The target is an alpha/beta hydrolase from Xanthomonadales.

Target sequence: MRGFAMGMLARRFQAAGFRTKVFEYASLAHGADRSAERLGESLRQLSDGGGAVHLVGHSLGGLVALLATVDQSLPGRTICLGSPLLGSEAARRVAKFASWTMGESGDRLIAGLDHWRGPREVGVIAGRLPYGLAQVLGGFGDDNDGTVRVAETQLPGIQDHLVLPASHSGLVFSQDVANASVGFLRTGRFAFGSR

Starting nanobody binder, numbered sequentially along the chain: QVQLQESGGGLVQAGGSLRLSCKASGIPLGALDVTWYRQAPGKERELVALIDDPRRTYTVDSVKGRFTISRDNVQNTVYLEMNNLKPEDTAVYYCNAEFDLFGIDYWGQGTQVTVSS

This is the structural model for those sequences.
């Protein structure tokens, strides 16, 4: 599903005039930190051609994108879609009874970051339709996308933050998310209110 | 350990129906994104249908109106109901379950569907 969903999002960016490449990182053998190292290497290679290389990450992928770019000054903007950048309550609850399903990224997902201090302007889009993993884990009590709470996405030091009516996976399929993302990549802010 | 097991494949005449099952052990499918893929000989694996929680579904245009994906959380099973089967639907069908938050997915071993004309 991730490759297909990211391919759909990539086609929307292509229609807006961007060249796109999907970076694959998911496996039980990879953690978030190791995936960030691999992404950082790819960025250096792509940036050798000149111009900005933008990043769009969903869920764990947003955290990977930030880890890959915190100590690099390569030009480009980064967007995180439904990423628990301040730490994941869902991951913490899973750790209590099913830690073996979390792979190598579990500790990083629980901990998150405290502040964005990297050179890139980061935009974050959170969803507020609470359908997903939380229905199995007992809910959250505040705005969330069913997996990630809006509060978990509000990392200090980011450039802009937007909340849209989408579930966790729905963020990747949403035309409104794609449109807002294009606006942020072009201007450094979300074009809220343009619908 | 997490395991996915597909079943329900077989030989069927064009116009017939099959119901594929993807049963999981070791992980609750109800909280995951579940996708059916297929791969015909000499072709790349292609997505056929997906379901996420809360039962939002997508099917590719070539099977829209003929295939339906559904989930039974009590049996921890996802189904692909295939109707009006055509010879071009002949492939090995694979179940994939994705635990998106952790960047992990699981694959079944596949089940063969053969549609004769």
């Amino acid at each position: 599903m991730r490759g297909f969903a990211m391919g759909m999002l990539a086609r929307r960016f292509q229609a807006a005039g961007f060249r796109t490449k999907v970076f694959e990182y998911a496996s039980l053998a990879h953690g978030a930190d190791r995936s960030a190292e691999r992404l950082g290497e790819s960025l250096r290679q792509l940036s050798d051609g000149g111009g900005a290389v933008h990043l769009v990450g969903h869920s764990l992928g947003g955290l990977v994108a930030l880890l890959a770019t915190v100590d690099q000054s390569l030009p480009g903007r980064t967007i995180c879609l439904g990423s628990p950048l301040l730490g994941s309550e869902a991951a913490r609850r899973v750790a209590k009874f099913a830690s073996w399903t979390m792979g190598e990224s579990g500790d990083r997902l629980i901990a998150g970051l405290d502040h964005w201090r990297g050179p890139r302007e980061v935009g974050v889009i959170a969803g507020r339709l609470p359908y997903g993993l939380a229905q199995v884990l007992g809910g959250f009590g505040d705005d969330n996308d069913g997996t990630v709470r809006v509060a978990e996405t509000q990392l200090p030091g980011i450039q802009d933050h937007l909340v849209l009516p989408a579930s966790h996976s729905g963020l990747v399929f949403s035309q409104d998310v794609a449109n807002a993302s294009v606006g942020f990549l072009r201007t450094g802010r979300f074009a809220f209110g343009s619908r | 350990q997490v395991q996915l097991q597909e079943s329900g494949g077989g030989l069927v005449q064009a116009g017939g129906s099959l119901r594929l099952s993807c049963k999981a052990s070791g992980i609750p499918l109800g909280a995951l994104d579940v996708t059916w893929y297929r791969q015909a000989p000499g072709k790349e694996r292609e997505l056929v249908a997906l379901i996420d929680d809360p039962r939002r579904t997508y099917t590719v245009d070539s099977v829209k109106g003929r295939f339906t994906i559904s989930r039974d959380n009590v049996q921890n099973t996802v189904y692909l109901e295939m109707n009006n089967l055509k010879p071009e639907d002949t492939a090995v069908y694979y179940c994939n379950a994705e635990f998106d938050l952790f960047g992990i997915d699981y694959w079944g071993q596949g089940t063969q569907v053969t549609v004769s004309s």

All structures and binding outcomes here are computed predictions, not laboratory measurements.

## Variant 1

What does D33→N/L50→P/F102→M do? Binder D33 contacts target M1 and S169, L50 meets target F4 and F173, and F102 nestles among target A91, V94, M102 and L109.

It ranks worse than the starting design, which remains the incumbent. No reliable pose emerges to show which mutation is responsible.

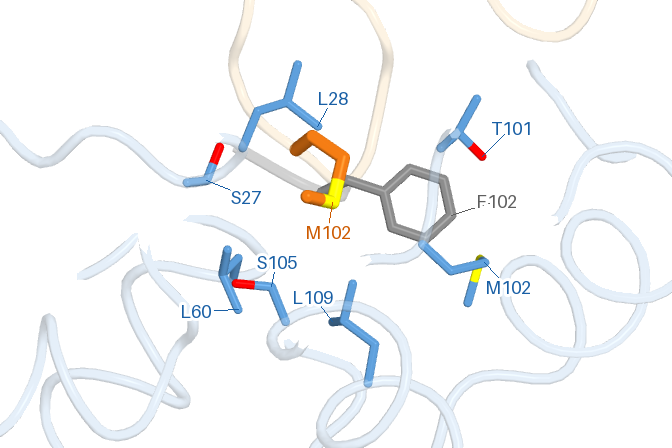
F102→M near target M102 and L109, with the old side chain gray, the new one orange and target residues blue. Dashes in these pictures mark polar contacts in a single prediction; the discussion ignores those that don't recur across predictions.

## Variant 2

How does D53→S/Y58→F/Y106→F fare? Binder D53 grazes target Y131, G132 and Q135, Y58 rests on target F4, and Y106 brushes target T101.

Computed binding is about unchanged, so the incumbent stays. Binder S53 and F58 keep the old contacts while F106 has no lasting one, suggesting that the removed polar groups contribute little.

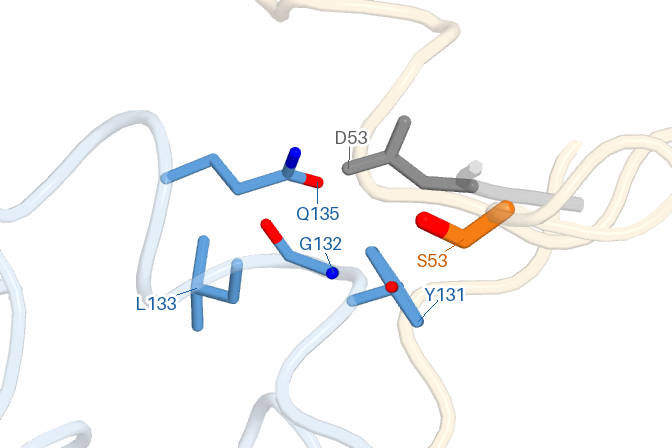
D53→S beside target Y131, G132 and Q135.

## Variant 3

What follows from N96→R/E98→D/L101→F? Binder N96 skims target M1, E98 forms a salt bridge with target R2, and L101 fits against target P84, L109 and T147.

Predicted affinity decreases. The pose is uncertain, but a shorter acid may struggle to reach the arginine, or phenylalanine may crowd the leucine's site.

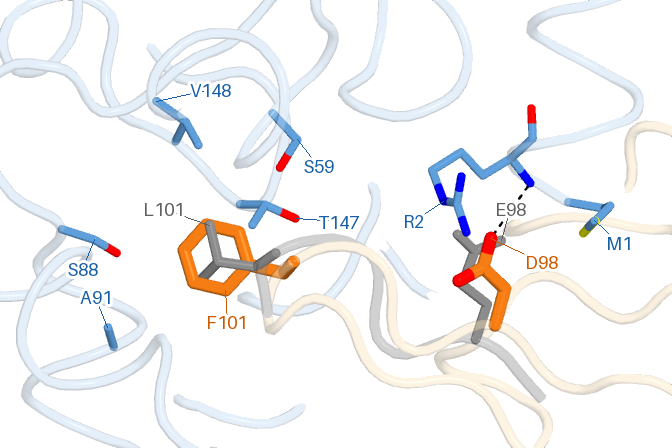
L101→F/E98→D with target R2, A91 and T147.

## Variant 4

What about E98→K/Y106→S, which changes the binder's partner for target R2 and its light contact with target T101?

This is a poorer predicted binder. It cannot be placed reliably, though repulsion between the lysine and target R2 is a plausible cause.

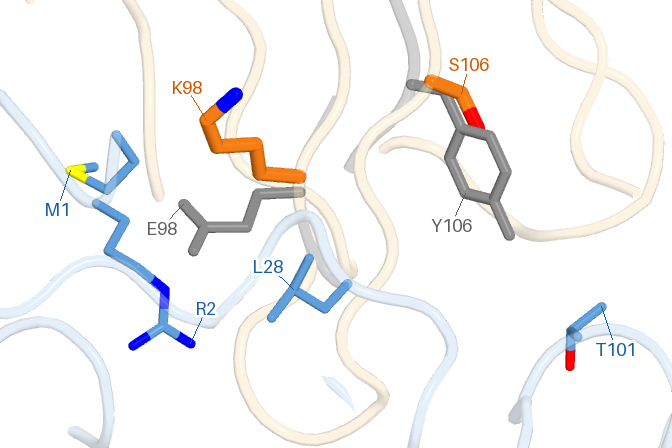
E98→K/Y106→S with target R2 and T101.

## Variant 5

How does R56→Y/F102→Y compare? Binder R56 lies loosely by target S167, S169, G170 and F173, while F102 occupies the hydrophobic pocket around target V94.

Computed binding goes down, with no dependable pose. Burying a hydroxyl in that pocket may be costly, although neither mutation is tested alone.

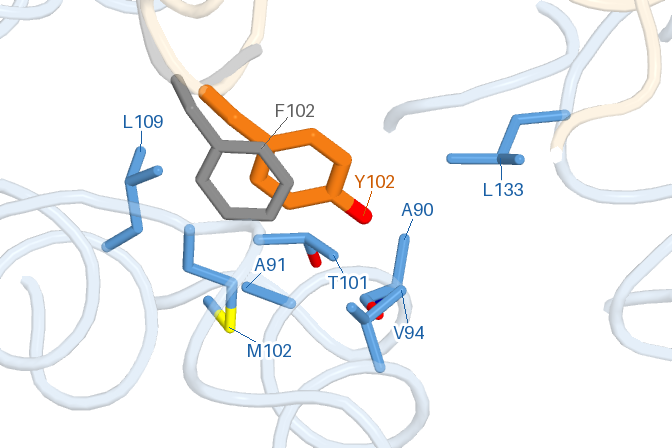
F102→Y among target A91, V94, M102 and L109.

## Variant 6

What happens with L101→Y/F102→V, which replaces both binder side chains that lie against target L109?

Predicted affinity decreases sharply. Without a trustworthy pose the reason is a guess: tyrosine may be too bulky for one site, and valine too small for the other.

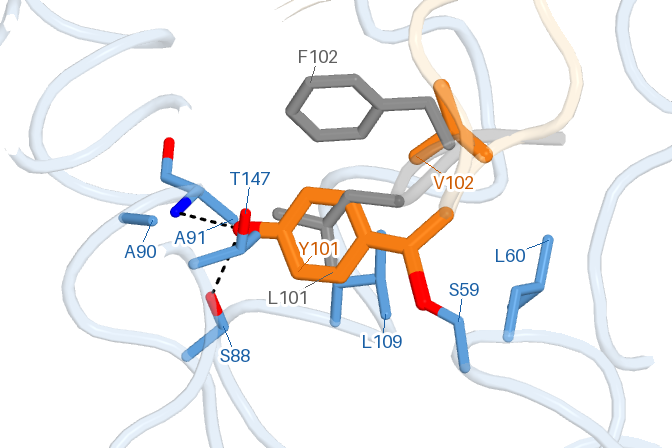
L101→Y/F102→V near target A91, L109 and T147.

## Variant 7

What is the effect of G26→S/D100→V? Binder G26 has no lasting target contact, while D100 hydrogen-bonds to target H58 and leans on H168.

The variant ranks better and becomes the incumbent. Binder V100 keeps the contact with target H168 without the hydrogen bond, S26 stays free, and binder I27 now meets target T101. Burying the aspartate's charge may have cost more than its hydrogen bond repaid.

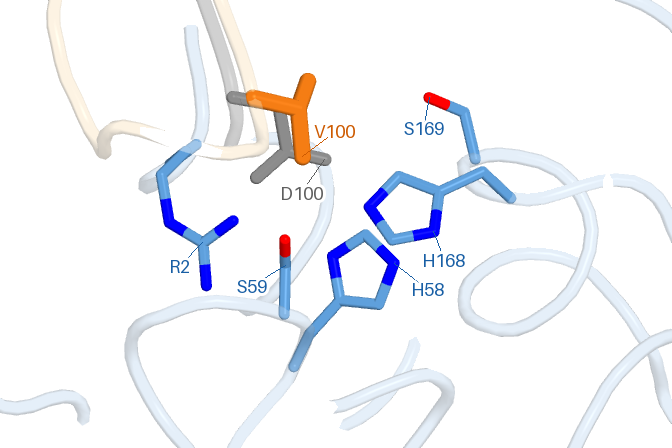
D100→V beside target H58 and H168.

## Variant 8

Where does D53→Q/P54→A lead? Both binder residues lie against target Y131, and the D53 backbone hydrogen-bonds to target S167.

Computed binding goes up, and both mutations are kept. Binder Q53 rests on target G132 and hydrogen-bonds to the L133 backbone, while A54 makes only glancing contact. Glutamine's reach, or a loop freed from proline, may allow the new bond.

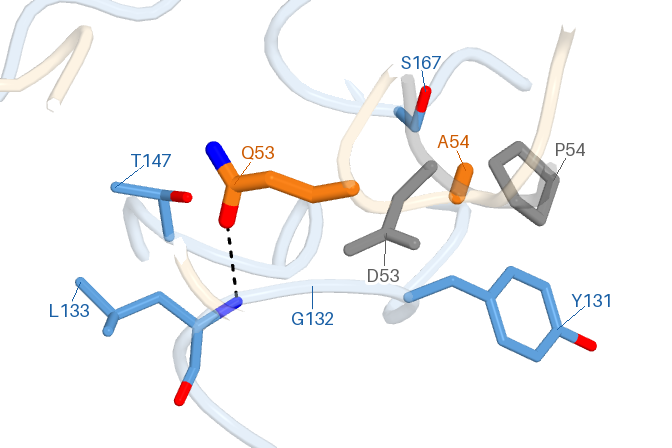
D53→Q/P54→A with target Y131, G132 and L133.

## Variant 9

How does Q53→N/L101→N/F102→Y perform? Binder Q53 holds the target L133 backbone, while L101 and F102 share target A91 and L109.

It is a far poorer predicted binder, with no credible pose. Adding polar groups at two hydrophobic sites is a likely cause.

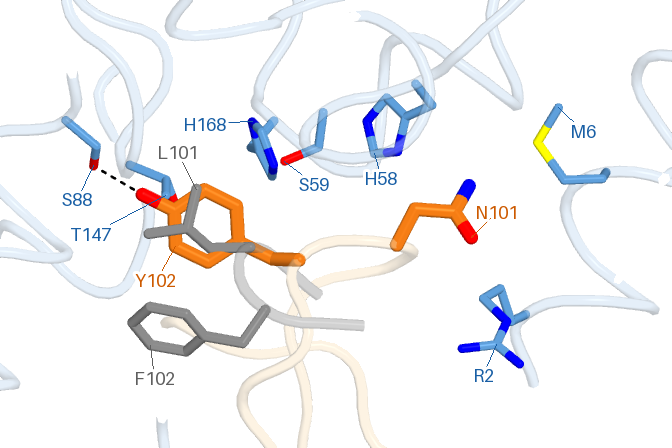
F102→Y/L101→N with target H58, S59 and T147.

## Variant 10

What comes of Y58→F/F102→L/G103→E? Binder Y58 touches target F4, F102 fills its pocket, and the G103 backbone hydrogen-bonds to target S27.

The combination is expected to hurt. Binder F58 still meets target F4, and E103 hydrogen-bonds to target Y25, S27 and G61, but L102 retains only target M102 and other contacts loosen. A poorly filled pocket may outweigh the new bonds.

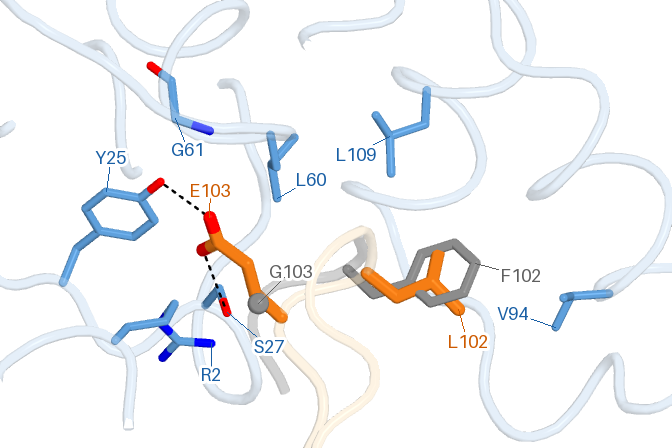
F102→L/G103→E with target Y25, S27, V94 and L109.

## Variant 11

What does D52→L/G103→E change, given that binder D52 sits against target S169 and G103 bonds to target S27?

Predicted affinity holds about level, and the incumbent stays. Binder L52 adds target F173, while E103 hydrogen-bonds to target Y25 and forms a salt bridge with R2. However, binder E98 loses its own bridge and L101 loses some packing, so gains and losses may cancel.

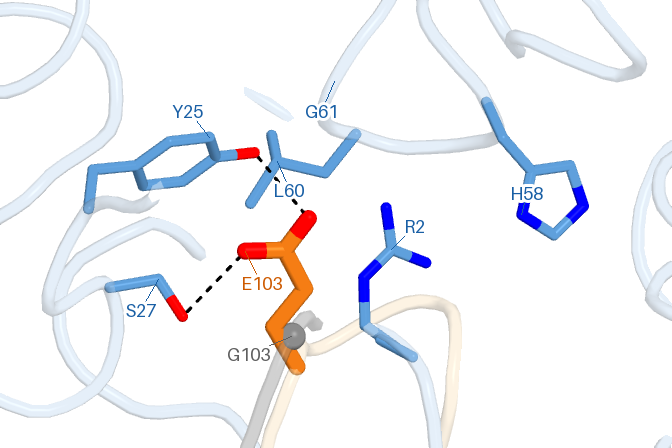
G103→E near target R2, Y25 and L60.

## Variant 12

How about D52→L/R56→E/Y58→F? Binder D52 meets target S169, R56 skirts target S167 and F173, and Y58 lies on target F4.

This is a better predicted binder and the new incumbent. Binder L52 and F58 both press on target F173, while E56 only brushes target S167 and G170. Better hydrophobic cover of F173 may explain the gain, though the charge reversal could contribute.

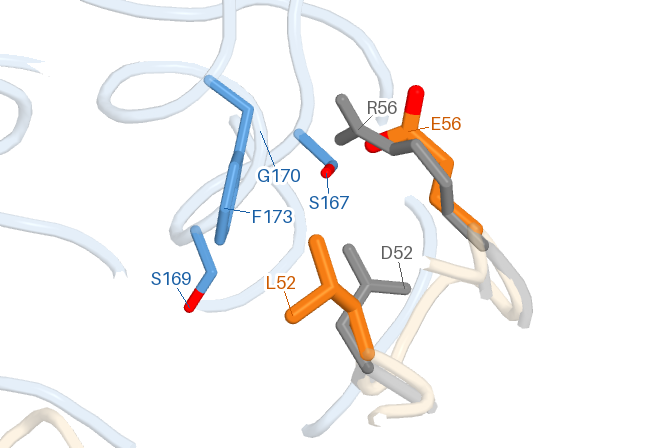
D52→L/R56→E beside target S167, S169 and F173.

## Variant 13

What results from S26→G/F99→Y/L101→G? Binder S26 grazes target W100, F99 contacts target T101 and L133, and L101 sits among target P84, A90, A91, L109 and T147.

Computed binding goes down steeply. Binder G101 merely skims the target, Y99 keeps only target L133, and F102 loses target V94. The cavity left by the leucine is probably a major cost.

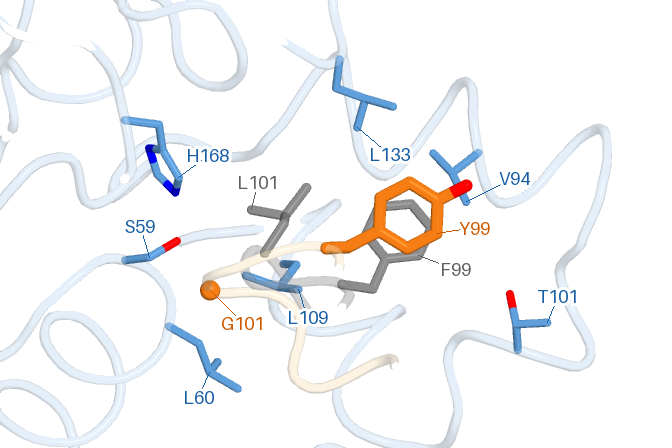
L101→G/F99→Y with target T101, L109 and L133.

## Variant 14

How does D33→S/Q53→N/A54→V turn out? Binder D33 bonds to target S169, Q53 bonds to the target L133 backbone, and A54 touches target Y131.

It ranks worse. Binder S33 preserves its contacts, but N53 shifts to target Y131 and S167, V54 scarcely reaches the target, and F58 leaves target F173. Asparagine may be too short for the backbone bond.

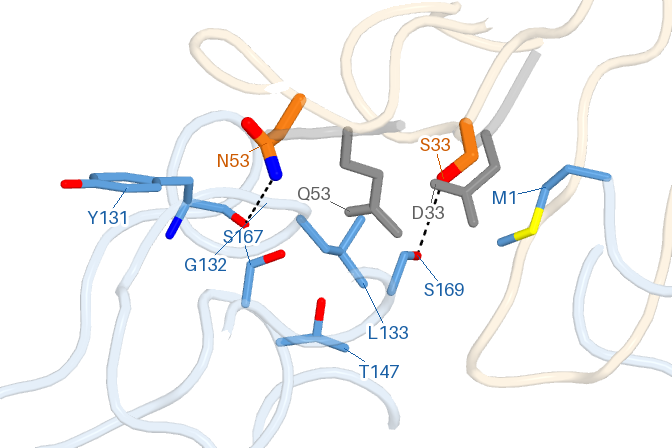
Q53→N/D33→S with target Y131, L133, S167 and S169.

## Variant 15

What does A31→V/F58→Y/F102→I bring? Binder A31 lightly meets target L133 and V136, F58 covers target F173, and F102 fills its pocket.

Predicted affinity decreases. Binder V31 packs more closely, but Y58 moves to target F4 and I102 loses target A91 and V94. As with leucine, an aliphatic side chain seems unable to replace the ring.

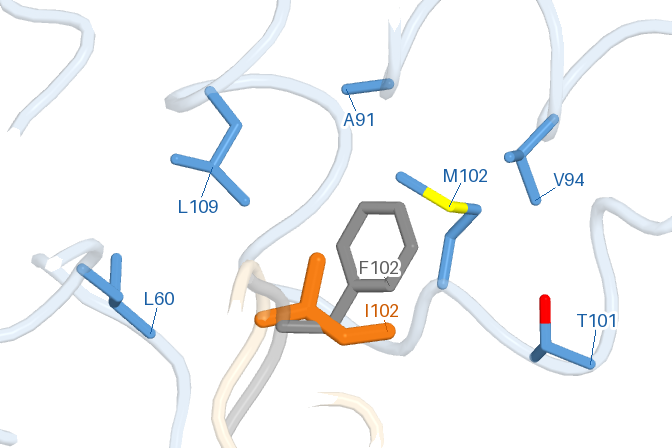
F102→I among target A91, V94, M102 and L109.

## Variant 16

Where does S26→G/L52→K/F58→L land? Binder S26 brushes target W100, while L52 and F58 both rest on target F173.

It ranks far worse. Binder K52 stays against target S169 and F173, and L58 turns to target F4. Binder G26 gains a backbone bond to target W100, but binder V2 and L50 lose packing. A charge against the hydrophobic patch may be costly, though the contacts do not clearly explain so large a drop.

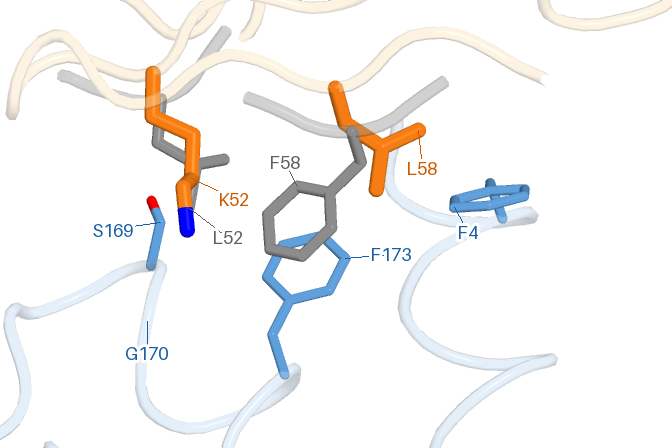
L52→K/F58→L with target F4, S169 and F173.

## Variant 17

What happens with G30→S/G103→E/I104→V? Binder G30 skims target G132 and L133, binder G103 grazes target Y25 and L60, and I104 contacts target A29 and G103.

Predicted affinity increases, making this the incumbent. Binder E103 hydrogen-bonds to target Y25 and S27 and lies against R2 and L60. Binder V104 meets target L28, and S30 remains peripheral. The glutamate may pay off here because both the binder's F102 ring and its E98 salt bridge survive, but its effect is not isolated.

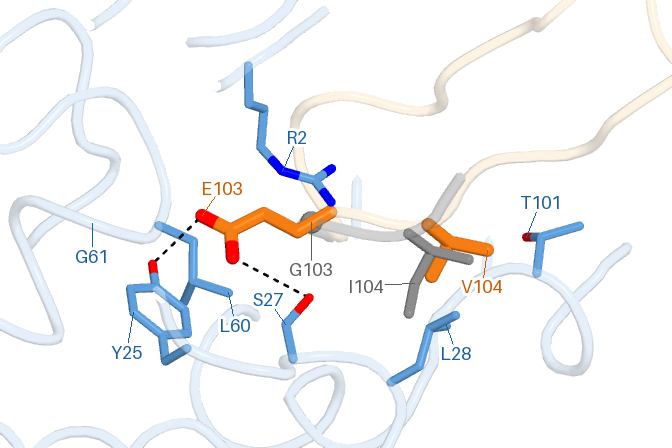
G103→E/I104→V with target R2, Y25, S27 and L28.

## Variant 18

How does Q53→E/A54→G compare? Binder Q53 engages target G132 and the L133 backbone, while A54 lightly touches target Y131 and S167.

The pair is expected to hurt. Binder E53 keeps those contacts and adds a hydrogen bond to target T147, so contacts do not explain the result. A partly buried charge or a floppier loop might.

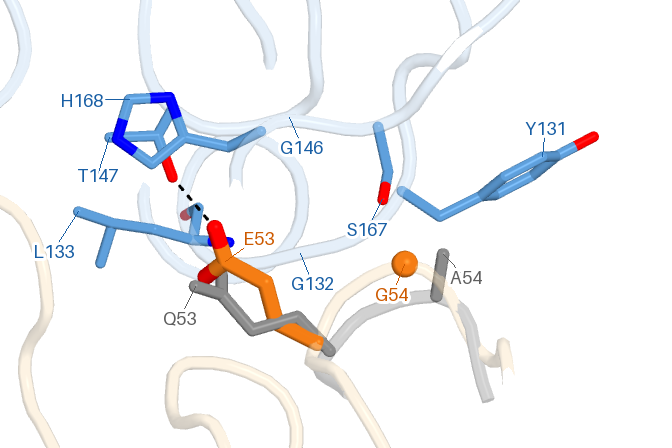
Q53→E/A54→G near target G132, L133 and T147.

## What the predictions favor

The best design is variant 17, a far better predicted binder than the start, with a confidently modelled interface. It carries G26→S/G30→S/D52→L/D53→Q/P54→A/R56→E/Y58→F/D100→V/G103→E/I104→V.

Final sequence: QVQLQESGGGLVQAGGSLRLSCKASSIPLSALDVTWYRQAPGKERELVALILQARETFTVDSVKGRFTISRDNVQNTVYLEMNNLKPEDTAVYYCNAEFVLFEVDYWGQGTQVTVSS

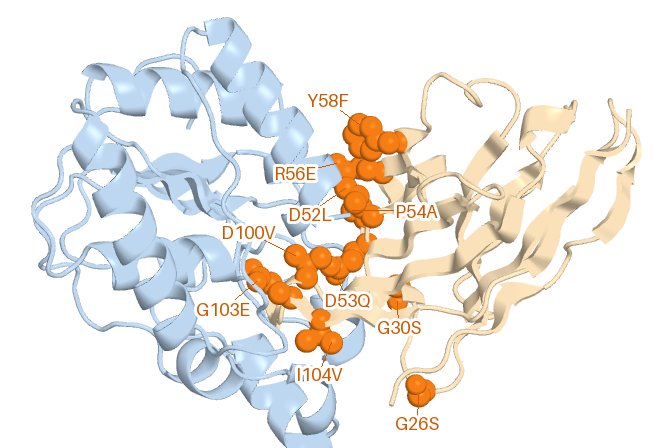
The final complex, with the target pale blue, the binder pale orange and side chains that differ from the start as orange spheres.

Because mutations come in groups, preferences at single positions are inferences. In the binder's CDR3, the predictions favor leucine at 101 and phenylalanine at 102, filling the hydrophobic pocket around target A91 and L109. Beside them, they favor a small nonpolar residue at 100 against target H168, glutamate at 98 paired with target R2, and glutamate at 103 reaching target Y25 and S27.

In CDR2, they favor hydrophobic side chains at 52 and 58 over target F173, and a neutral glutamine at 53, long enough to reach the target L133 backbone. They argue against shrinking, enlarging or adding polarity to binder positions 101 and 102, placing lysine at 52 or 98, and trading hydrophobic packing for extra hydrogen bonds.